Nanobody replacements against UPF0441 protein SG0265

The target is UPF0441 protein SG0265 from Sodalis glossinidius: MKRTKQINHASFRKHWRAYRMAPVALAVGAVFVLAGCEKSDENVSLYMNSDDCARANPSLSEQCTTAYNAAQQEAVKTAPKYASRADCVAEFGEEQCTQVPAQAGMAAESQHSGSMWMPLMAGYMMGRMMVGGYSQQPLFTSLAANSPARGQFVDARGRNYGASTSGRSMTVPKTALAPKPATTQTITRGGFGETVAKQNALRSSSATPHRTMGG

The starting nanobody, numbered sequentially along its chain, is: QVQLVESGGGLVQPGGSLRLSCAASGFSRGFSSRNTMGWFRQAPGQGLEAVAAIIVYYGLTYYADSVKGRFTISRDNSKNTLYLQMNSLRAEDTAVYYCAAVRDNDFESLRNADYWGQGTLVTVSS

Modelled complex:
């Protein structure tokens, strides 16, 4: 296999990343993925808070605040919930969790223990609308040392949107901005991190061209 | 350091209304960060009773059963002020009302709050 090493040198792999321009162009061309996906990609911006949003968009200060408040309300409904502070803190870190009363339809109905725990919102995603309105979704991160979400913005269902910093713009599927189902049950310690790790692995797998390590 | 100053207490007739304010200062990360705040009261010869509380970040509220539907806790983050609107006041609401805060996001921690105001007297009497 010595002969094939010259064929597999890094420059060859980098040119295959240039061939990924075809997949990028194909991803752009995949805008033809049927009616919904064809026009359903949305430009979004990510912010840690409404002040950062207003700083980047001085004329939209009120919309930034309105979207932030709406994202907070959405986070209360859709964020992962834990039966104990310790479980939430293990996932998100010290001081990153808050108590929340049980919501109607929550699985904690058996007793008066109607308290659950959820993460603080780390930021939010705003989608541009043609007419004065914005779609928004809460974003979370983790300060736990070994969390798959550490330093990343993730949504309530574990999808990773990259570094947890304000001012980034990106194109996402329309479903990323869609309302998420309200959380009806608590999850176990580690369950959210495992979901994030699975999503990260799927992204890494799909972004990796075939390797020289033959299949 | 965090300071809490209550105001708005006074004498009021049964069925009346009163609004208490708690001006907060000295929060290192601002009023809307990871704080739980609330109102406690102590009637003469009685222990301290939790009245209402709020987890400031999400605006999540708690009310004692004895005041639910009559009292409303709220906040104004721009003024760093916590409010207690007390409606349909009864003689048993007579107490010294205290504002409290803890740098934690849970209602249980508030009973052992790090910061307390001086109290404001509410008297409900004919």
């Amino acid at each position: 296999m010595k002969r094939t090493k010259q064929i597999n040198h890094a420059s060859f792999r980098k040119h295959w990343r240039a061939y990924r321009m075809a997949p990028v162009a194909l991803a752009v061309g995949a805008v033809f993925v049927l009616a919904g996906c064809e026009k359903s990609d949305e430009n979004v911006s990510l912010y840690m808070n409404s002040d950062d949003c207003a700083r980047a968009n001085p004329s939209l200060s009120e919309q930034c605040t309105t979207a932030y408040n709406a994202a907070q309300q959405e986070a209360v409904k859709t964020a992962p919930k834990y039966a104990s502070r310790a479980d939430c803190v293990a996932e998100f870190g010290e001081e990153q969790c808050t108590q929340v009363p049980a919501q109607a339809g929550m699985a904690a109905e058996s007793q008066h223990s109607g308290s659950m725990w959820m993460p603080l919102m780390a930021g939010y995603m705003m989608g541009r609308m043609m007419v004065g309105g914005y779609s928004q979704q809460p974003l979370f991160t983790s300060l736990a040392a070994n969390s798959p979400a550490r330093g990343q913005f993730v949504d309530a269902r574990g999808r990773n949107y990259g570094a947890s910093t304000s001012g980034r713009s990106m194109t996402v599927p329309k479903t990323a901005l869609a309302p998420k189902p309200a959380t009806t049950q608590t999850i176990t310690r580690g369950g959210f991190g495992e979901t994030v790790a699975k999503q990260n692995a799927l992204r890494s797998s799909s972004a990796t061209p075939h390797r020289t390590m033959g299949g | 350091q965090v300071q809490l100053v209550e105001s708005g207490g006074g004498l009021v007739q049964p069925g009346g209304s009163l609004r208490l304010s708690c001006a907060a200062s000295g929060f290192s990360r601002g009023f809307s960060s990871r704080n739980t705040m609330g109102w406690f009261r102590q009637a003469p010869g009685q222990g301290l009773e939790a009245v209402a509380a709020i987890i400031v970040y999400y605006g999540l509220t708690y009310y004692a059963d004895s005041v639910k539907g009559r009292f409303t806790i709220s906040r104004d983050n721009s003024k760093n002020t916590l409010y207690l609107q007390m409606n349909s006041l009864r003689a048993e609401d007579t107490a010294v009302y205290y504002c409290a805060a803890v740098r934690d996001n849970d209602f249980e921690s508030l009973r052992n709050a790090d910061y307390w105001g001086q109290g404001t007297l509410v008297t409900v009497s004919s």

All structures and outcomes here are computed predictions, and real binding may differ.

The first round makes N105L in the binder's CDR3, where the asparagine rests on target T98 and hydrogen bonds through its backbone to T98 and Q99. The variant is predicted to bind slightly better and becomes the parent. Leucine keeps those bonds and also reaches target C97 and L120, so added nonpolar contact probably helps.

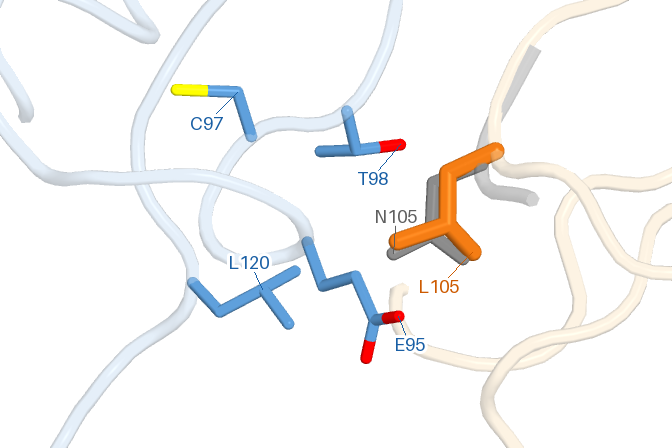
N105L, with the old side chain in gray, the new one in orange and target E95, C97, T98 and L120 in blue. Each close-up shows one of several predicted models, with close polar atoms joined by dashes; the text goes by what most predictions agree on, which may be fewer bonds.

Next, L105P replaces that leucine, which lies against target C97, T98 and L120. This design is predicted to bind far worse. No reliable pose emerges, though proline's short, rigid ring plausibly suits this spot poorly.

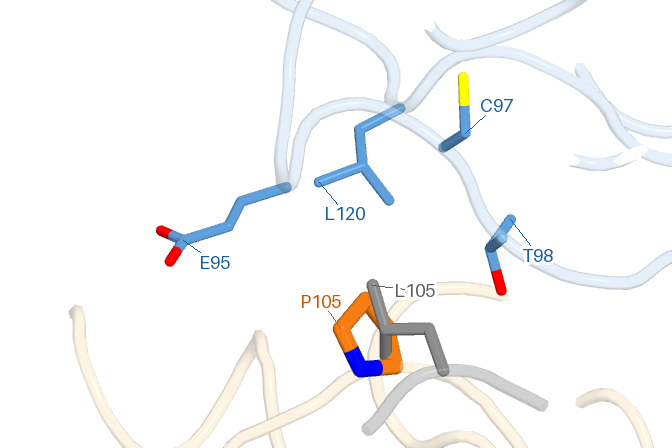
L105P beside target E95, C97, T98 and L120.

Round three combines F107Y and R111Y in CDR3. F107 touches target Q99 and P101, with a backbone bond to Q99, while R111 has no lasting partner. The pair is predicted to bind more tightly, and both are carried forward. Y107 stays on Q99 and Y111 remains unengaged, but the pose shifts, bringing binder Y62 onto target P101 and binder D104 into a salt bridge with target R85. This round alone cannot divide the credit.

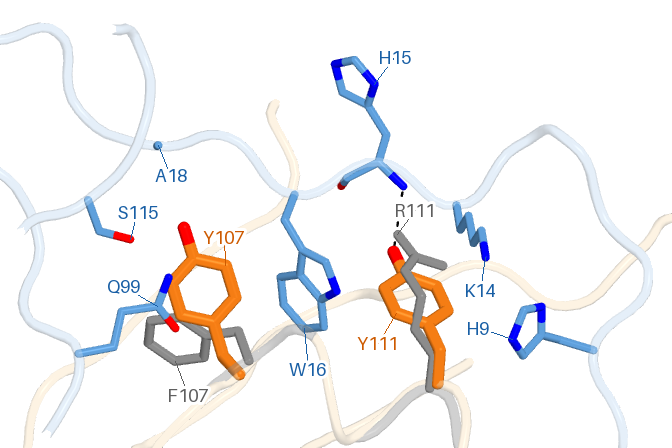
F107Y and R111Y, with the old binder laid onto the new pose, near target W16, A18, Q99 and S115.

Y107F then takes the hydroxyl off the tyrosine lying on target Q99, leaving binder Y111 in place. The reversal is predicted to bind worse. Phenylalanine holds only the backbone bond, and as the pose moves, binder Y62 and D104 lose their new contacts. The hydroxyl therefore seems to matter, perhaps by favoring the parent's orientation, since it shows no bond of its own to the target.

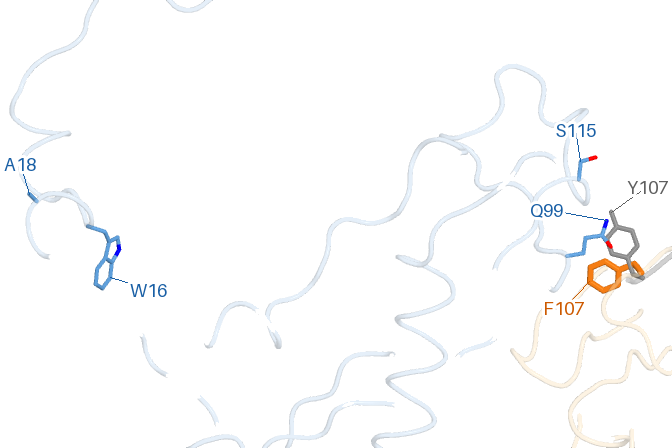
Y107F near target W16, A18, Q99 and S115.

In CDR2, Y57F alters a tyrosine that leans on target L120, hydrogen bonds to the backbone of M121 and uses its own backbone to bond with Q72. The result is predicted to bind slightly more tightly and is the new parent. In a shifted pose, F57 keeps the Q72 bond and sits against both L120 and M121, and binder Y58 also meets M121. Nonpolar packing here apparently repays the lost hydrogen bond.

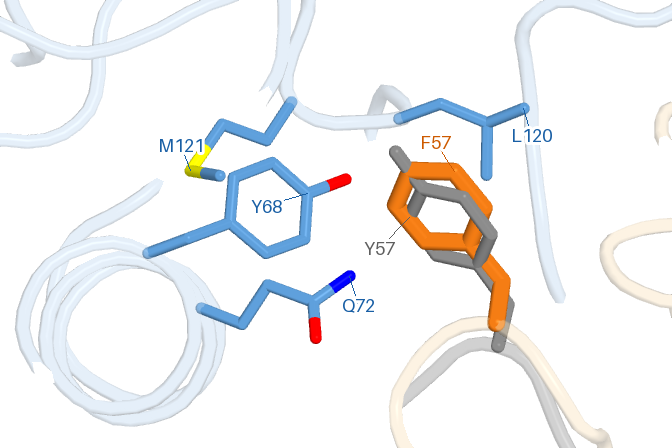
Y57F among target Y68, Q72, L120 and M121.

Round six pairs I55Q with L60V, both in CDR2. I55 rests on target Q99, and L60 covers target V76, V100 and P101. Together they give a design predicted to bind far more weakly, with no dependable pose. Making one aliphatic side chain polar and shortening the other could spoil the packing, but either might be responsible.

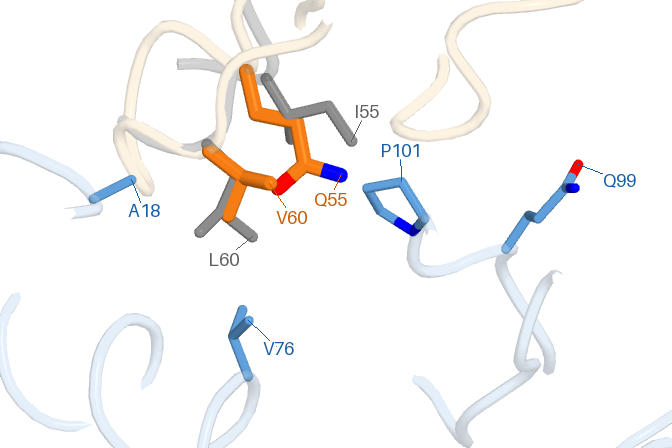
I55Q and L60V, with the old binder laid onto the new pose, near target A18, V76, Q99 and P101.

L105N restores the starting residue where leucine now touches target T98 and L120. It is predicted to bind worse than the parent. Asparagine retains the backbone bonds and adds a hydrogen bond to the backbone of target C97, yet misses L120. That suggests the hydrophobic contact is worth more than the polar one.

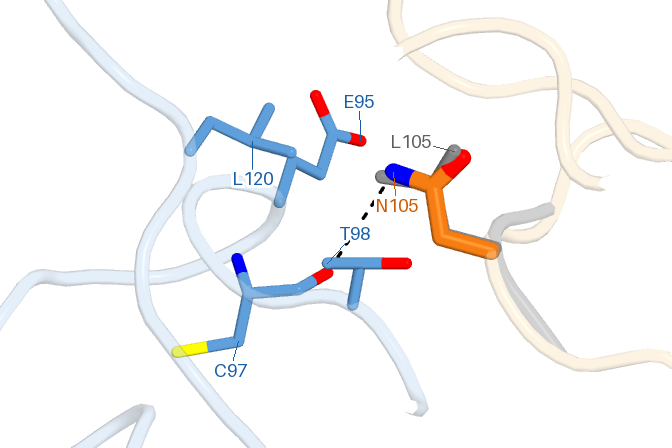
L105N beside target E95, C97, T98 and L120.

Two CDR3 acids change together in D104G and E108D. D104 forms the salt bridge with target R85, and E108 hydrogen bonds to target Q99. The variant is predicted to bind about as well, and the parent stays. Glycine makes no steady contact, but the pose shifts so that D108 pairs with target R13 and the binder's framework meets target K5, I7 and F12. Gains and losses may cancel.

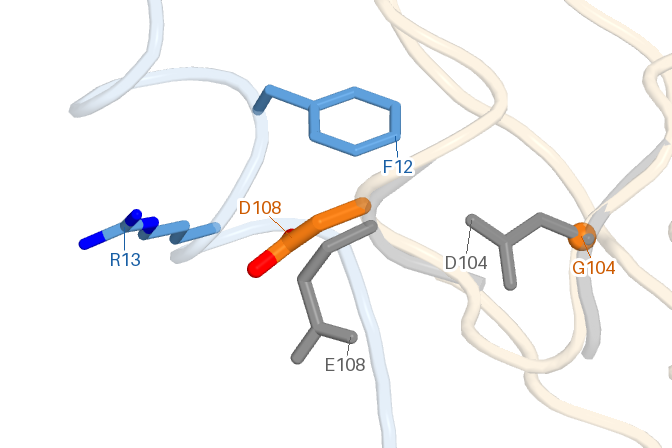
D104G and E108D, with the old binder laid onto the new pose, near target F12 and R13.

F57V exchanges the ring lying on target L120 and M121 for a small branched side chain. The nanobody is now predicted to bind far worse and cannot be placed with confidence. Since tyrosine and phenylalanine both fit here, the position probably needs the reach of an aromatic ring.

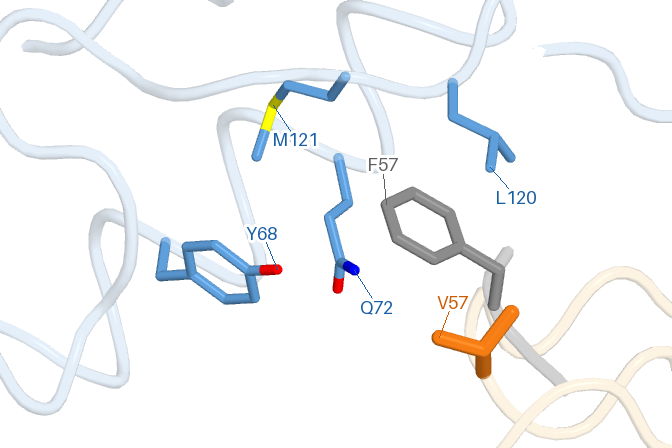
F57V among target Y68, Q72, L120 and M121.

In CDR1, R34F replaces an arginine that hydrogen bonds to the backbone of target E95. This design is predicted to bind far more weakly. Phenylalanine cannot donate that bond and brings no positive charge near the glutamate, although without a trustworthy pose the explanation is tentative.

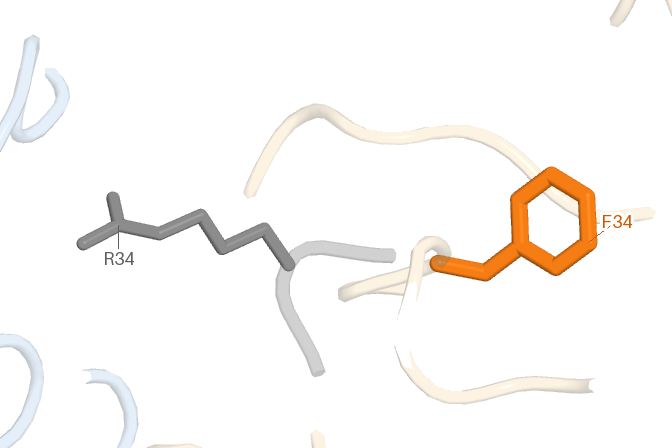
R34F, with the old binder laid onto the new pose and no target residue close enough to draw.

Round eleven makes D106T in CDR3, where the aspartate forms a salt bridge with target R85 and lies against Q99 and W117. Threonine is predicted to bind slightly worse. It keeps only Q99, and losing both R85 and W117 likely accounts for the small cost.

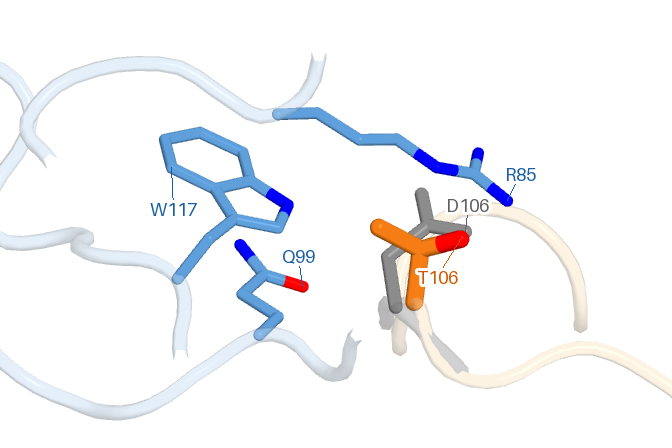
D106T near target R85, Q99 and W117.

F57Y and E108D come next, changing the ring on target L120 and M121 and the glutamate bonded to target Q99. The combination is predicted to bind more weakly. Y57 again trades packing on M121 for a bond to its backbone, while D108 leaves Q99 for target H112. This agrees with the earlier slight preference for F57, though the shorter acid may contribute.

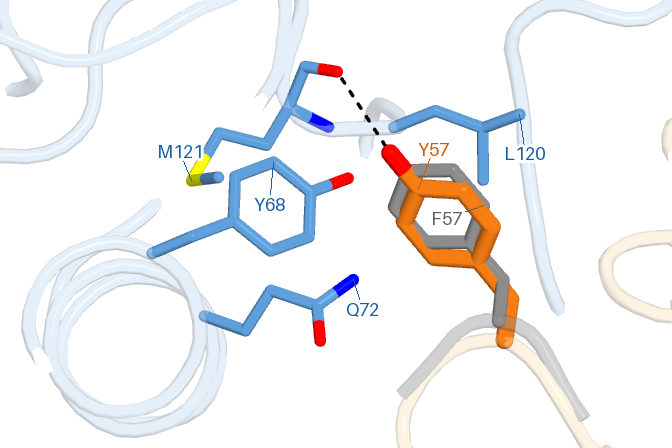
F57Y among target Y68, Q72, L120 and M121.

D106W puts a large aromatic in place of the aspartate contacting target R85, Q99 and W117. Predicted binding is essentially unchanged, so the parent is retained. Tryptophan lies against the same residues, although neither it nor binder D104 forms a salt bridge with R85. Taken with threonine, this suggests that broad packing can stand in for charge pairing here.

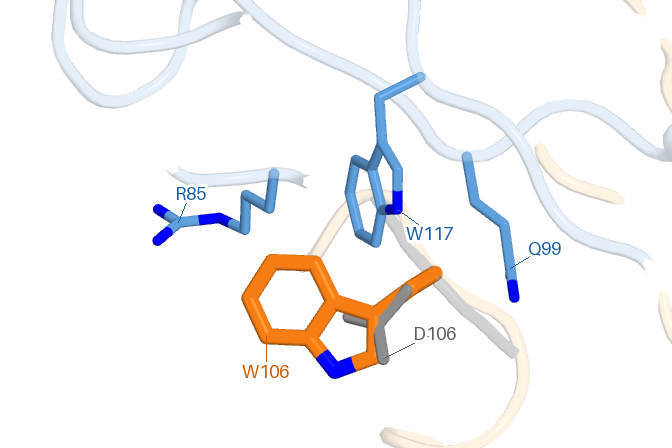
D106W near target R85, Q99 and W117.

Round fourteen joins I55L and Y58F in CDR2. I55 touches target Q99, while Y58 nestles among target Q72, A75, V76, T98, M118, L120 and M121 and hydrogen bonds to the backbones of P119 and M121. The pair is predicted to bind worse. Both new side chains preserve the packing, but F58 cannot make those bonds. The missing hydroxyl is a likely cause, though an effect of I55L cannot be excluded.

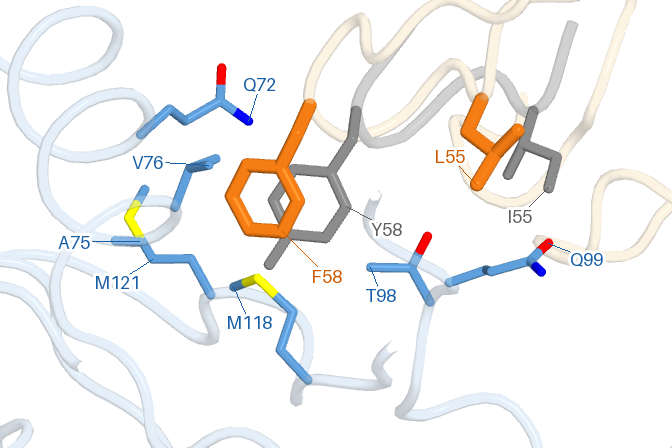
I55L and Y58F with target Q72, A75, V76, T98, Q99, M118 and M121.

Y62N removes the CDR2 ring that rests on target P101. This variant is predicted to bind about as tightly as the parent and is not kept. N62 has no steady partner, but binder Y107 picks up P101, which may compensate. The salt bridges to target R85 also disappear, hinting that they are dispensable.

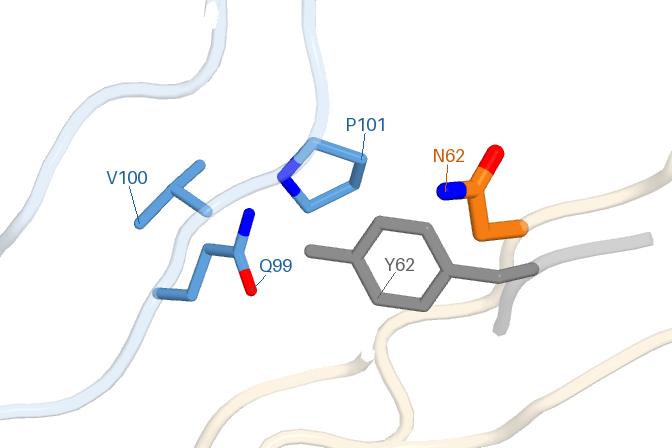
Y62N near target Q99, V100 and P101.

With L105V, the side chain on target T98 and L120 becomes shorter and branches closer to the main chain. The design is predicted to bind far worse. Valine holds T98 but loses L120 and the backbone pairing with target Q99. Asparagine kept that pairing and cost less, so valine may also be distorting the loop.

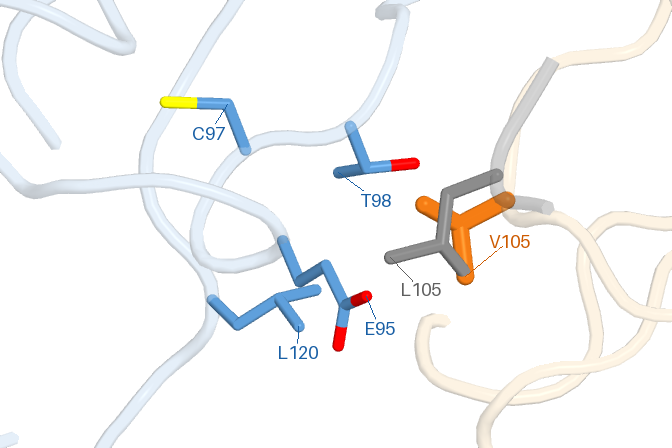
L105V beside target E95, C97, T98 and L120.

Y107H changes the tyrosine that lies on target Q99 and bonds to it through the backbone. With histidine, the nanobody is predicted to bind more weakly. The new ring hydrogen bonds to Q99 and touches target W16, but the pose shifts and binder D106 and E108 let go of Q99. As with phenylalanine, the penalty may come from disturbing the neighbors.

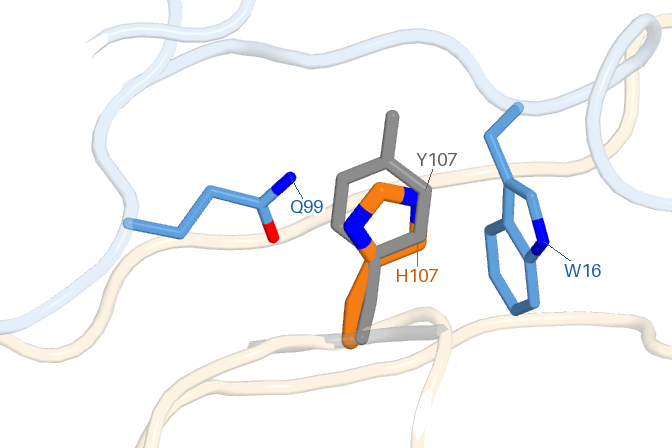
Y107H, with the old binder laid onto the new pose, near target W16 and Q99.

L105P is tried on the current parent, whose leucine contacts target T98 and L120. Again it is predicted to bind far more weakly. This time there is a pose, and the backbone bonds to target T98 and Q99 survive, so their loss is not the explanation. Proline misses L120, and binder L60 comes off target V76 and V100, suggesting a poorer fit that spreads into CDR2.

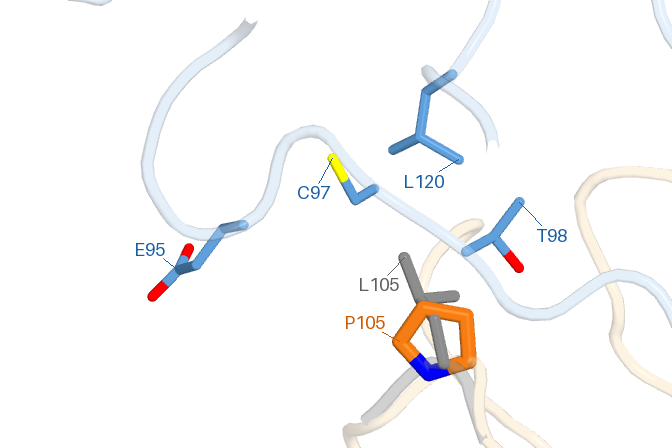
L105P beside target E95, C97, T98 and L120.

The best design carries Y57F, N105L, F107Y and R111Y. It has a confidently modelled interface and is predicted to bind far better than the start: QVQLVESGGGLVQPGGSLRLSCAASGFSRGFSSRNTMGWFRQAPGQGLEAVAAIIVFYGLTYYADSVKGRFTISRDNSKNTLYLQMNSLRAEDTAVYYCAAVRDLDYESLYNADYWGQGTLVTVSS

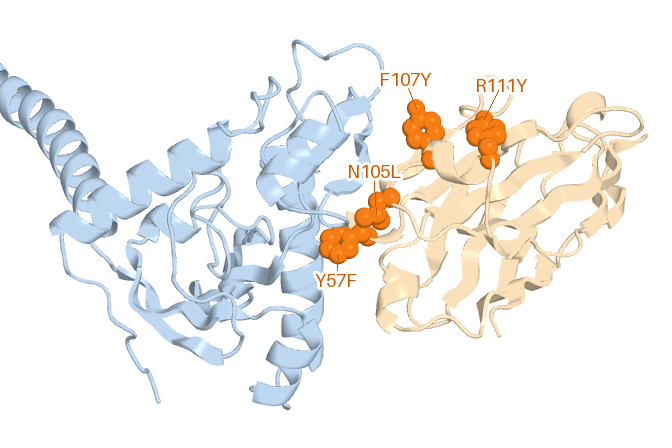
The whole final complex, with the target in pale blue, the binder in pale orange and side chains that differ from the start as orange spheres.

For this target, the predictions favor nonpolar packing around target L120 and M121, together with backbone hydrogen bonds along target T98 and Q99. In the binder's CDR3 that means leucine at 105, the only residue tried there that reaches L120, and tyrosine at 107. In CDR2 they favor an aromatic at 57, with phenylalanine slightly ahead of tyrosine. Binder R34 is best kept, as are I55, Y58 and L60, although those three were changed only in paired replacements.

The binder has more freedom at 62, which accepts asparagine, and at 106, where tryptophan does as well as aspartate, while Y111 has no demonstrated role of its own. The predictions argue most strongly against proline or valine at 105, valine at 57, phenylalanine at 34, and I55Q combined with L60V. They also discourage giving up close hydrophobic contact at 57 or 105 for an extra hydrogen bond.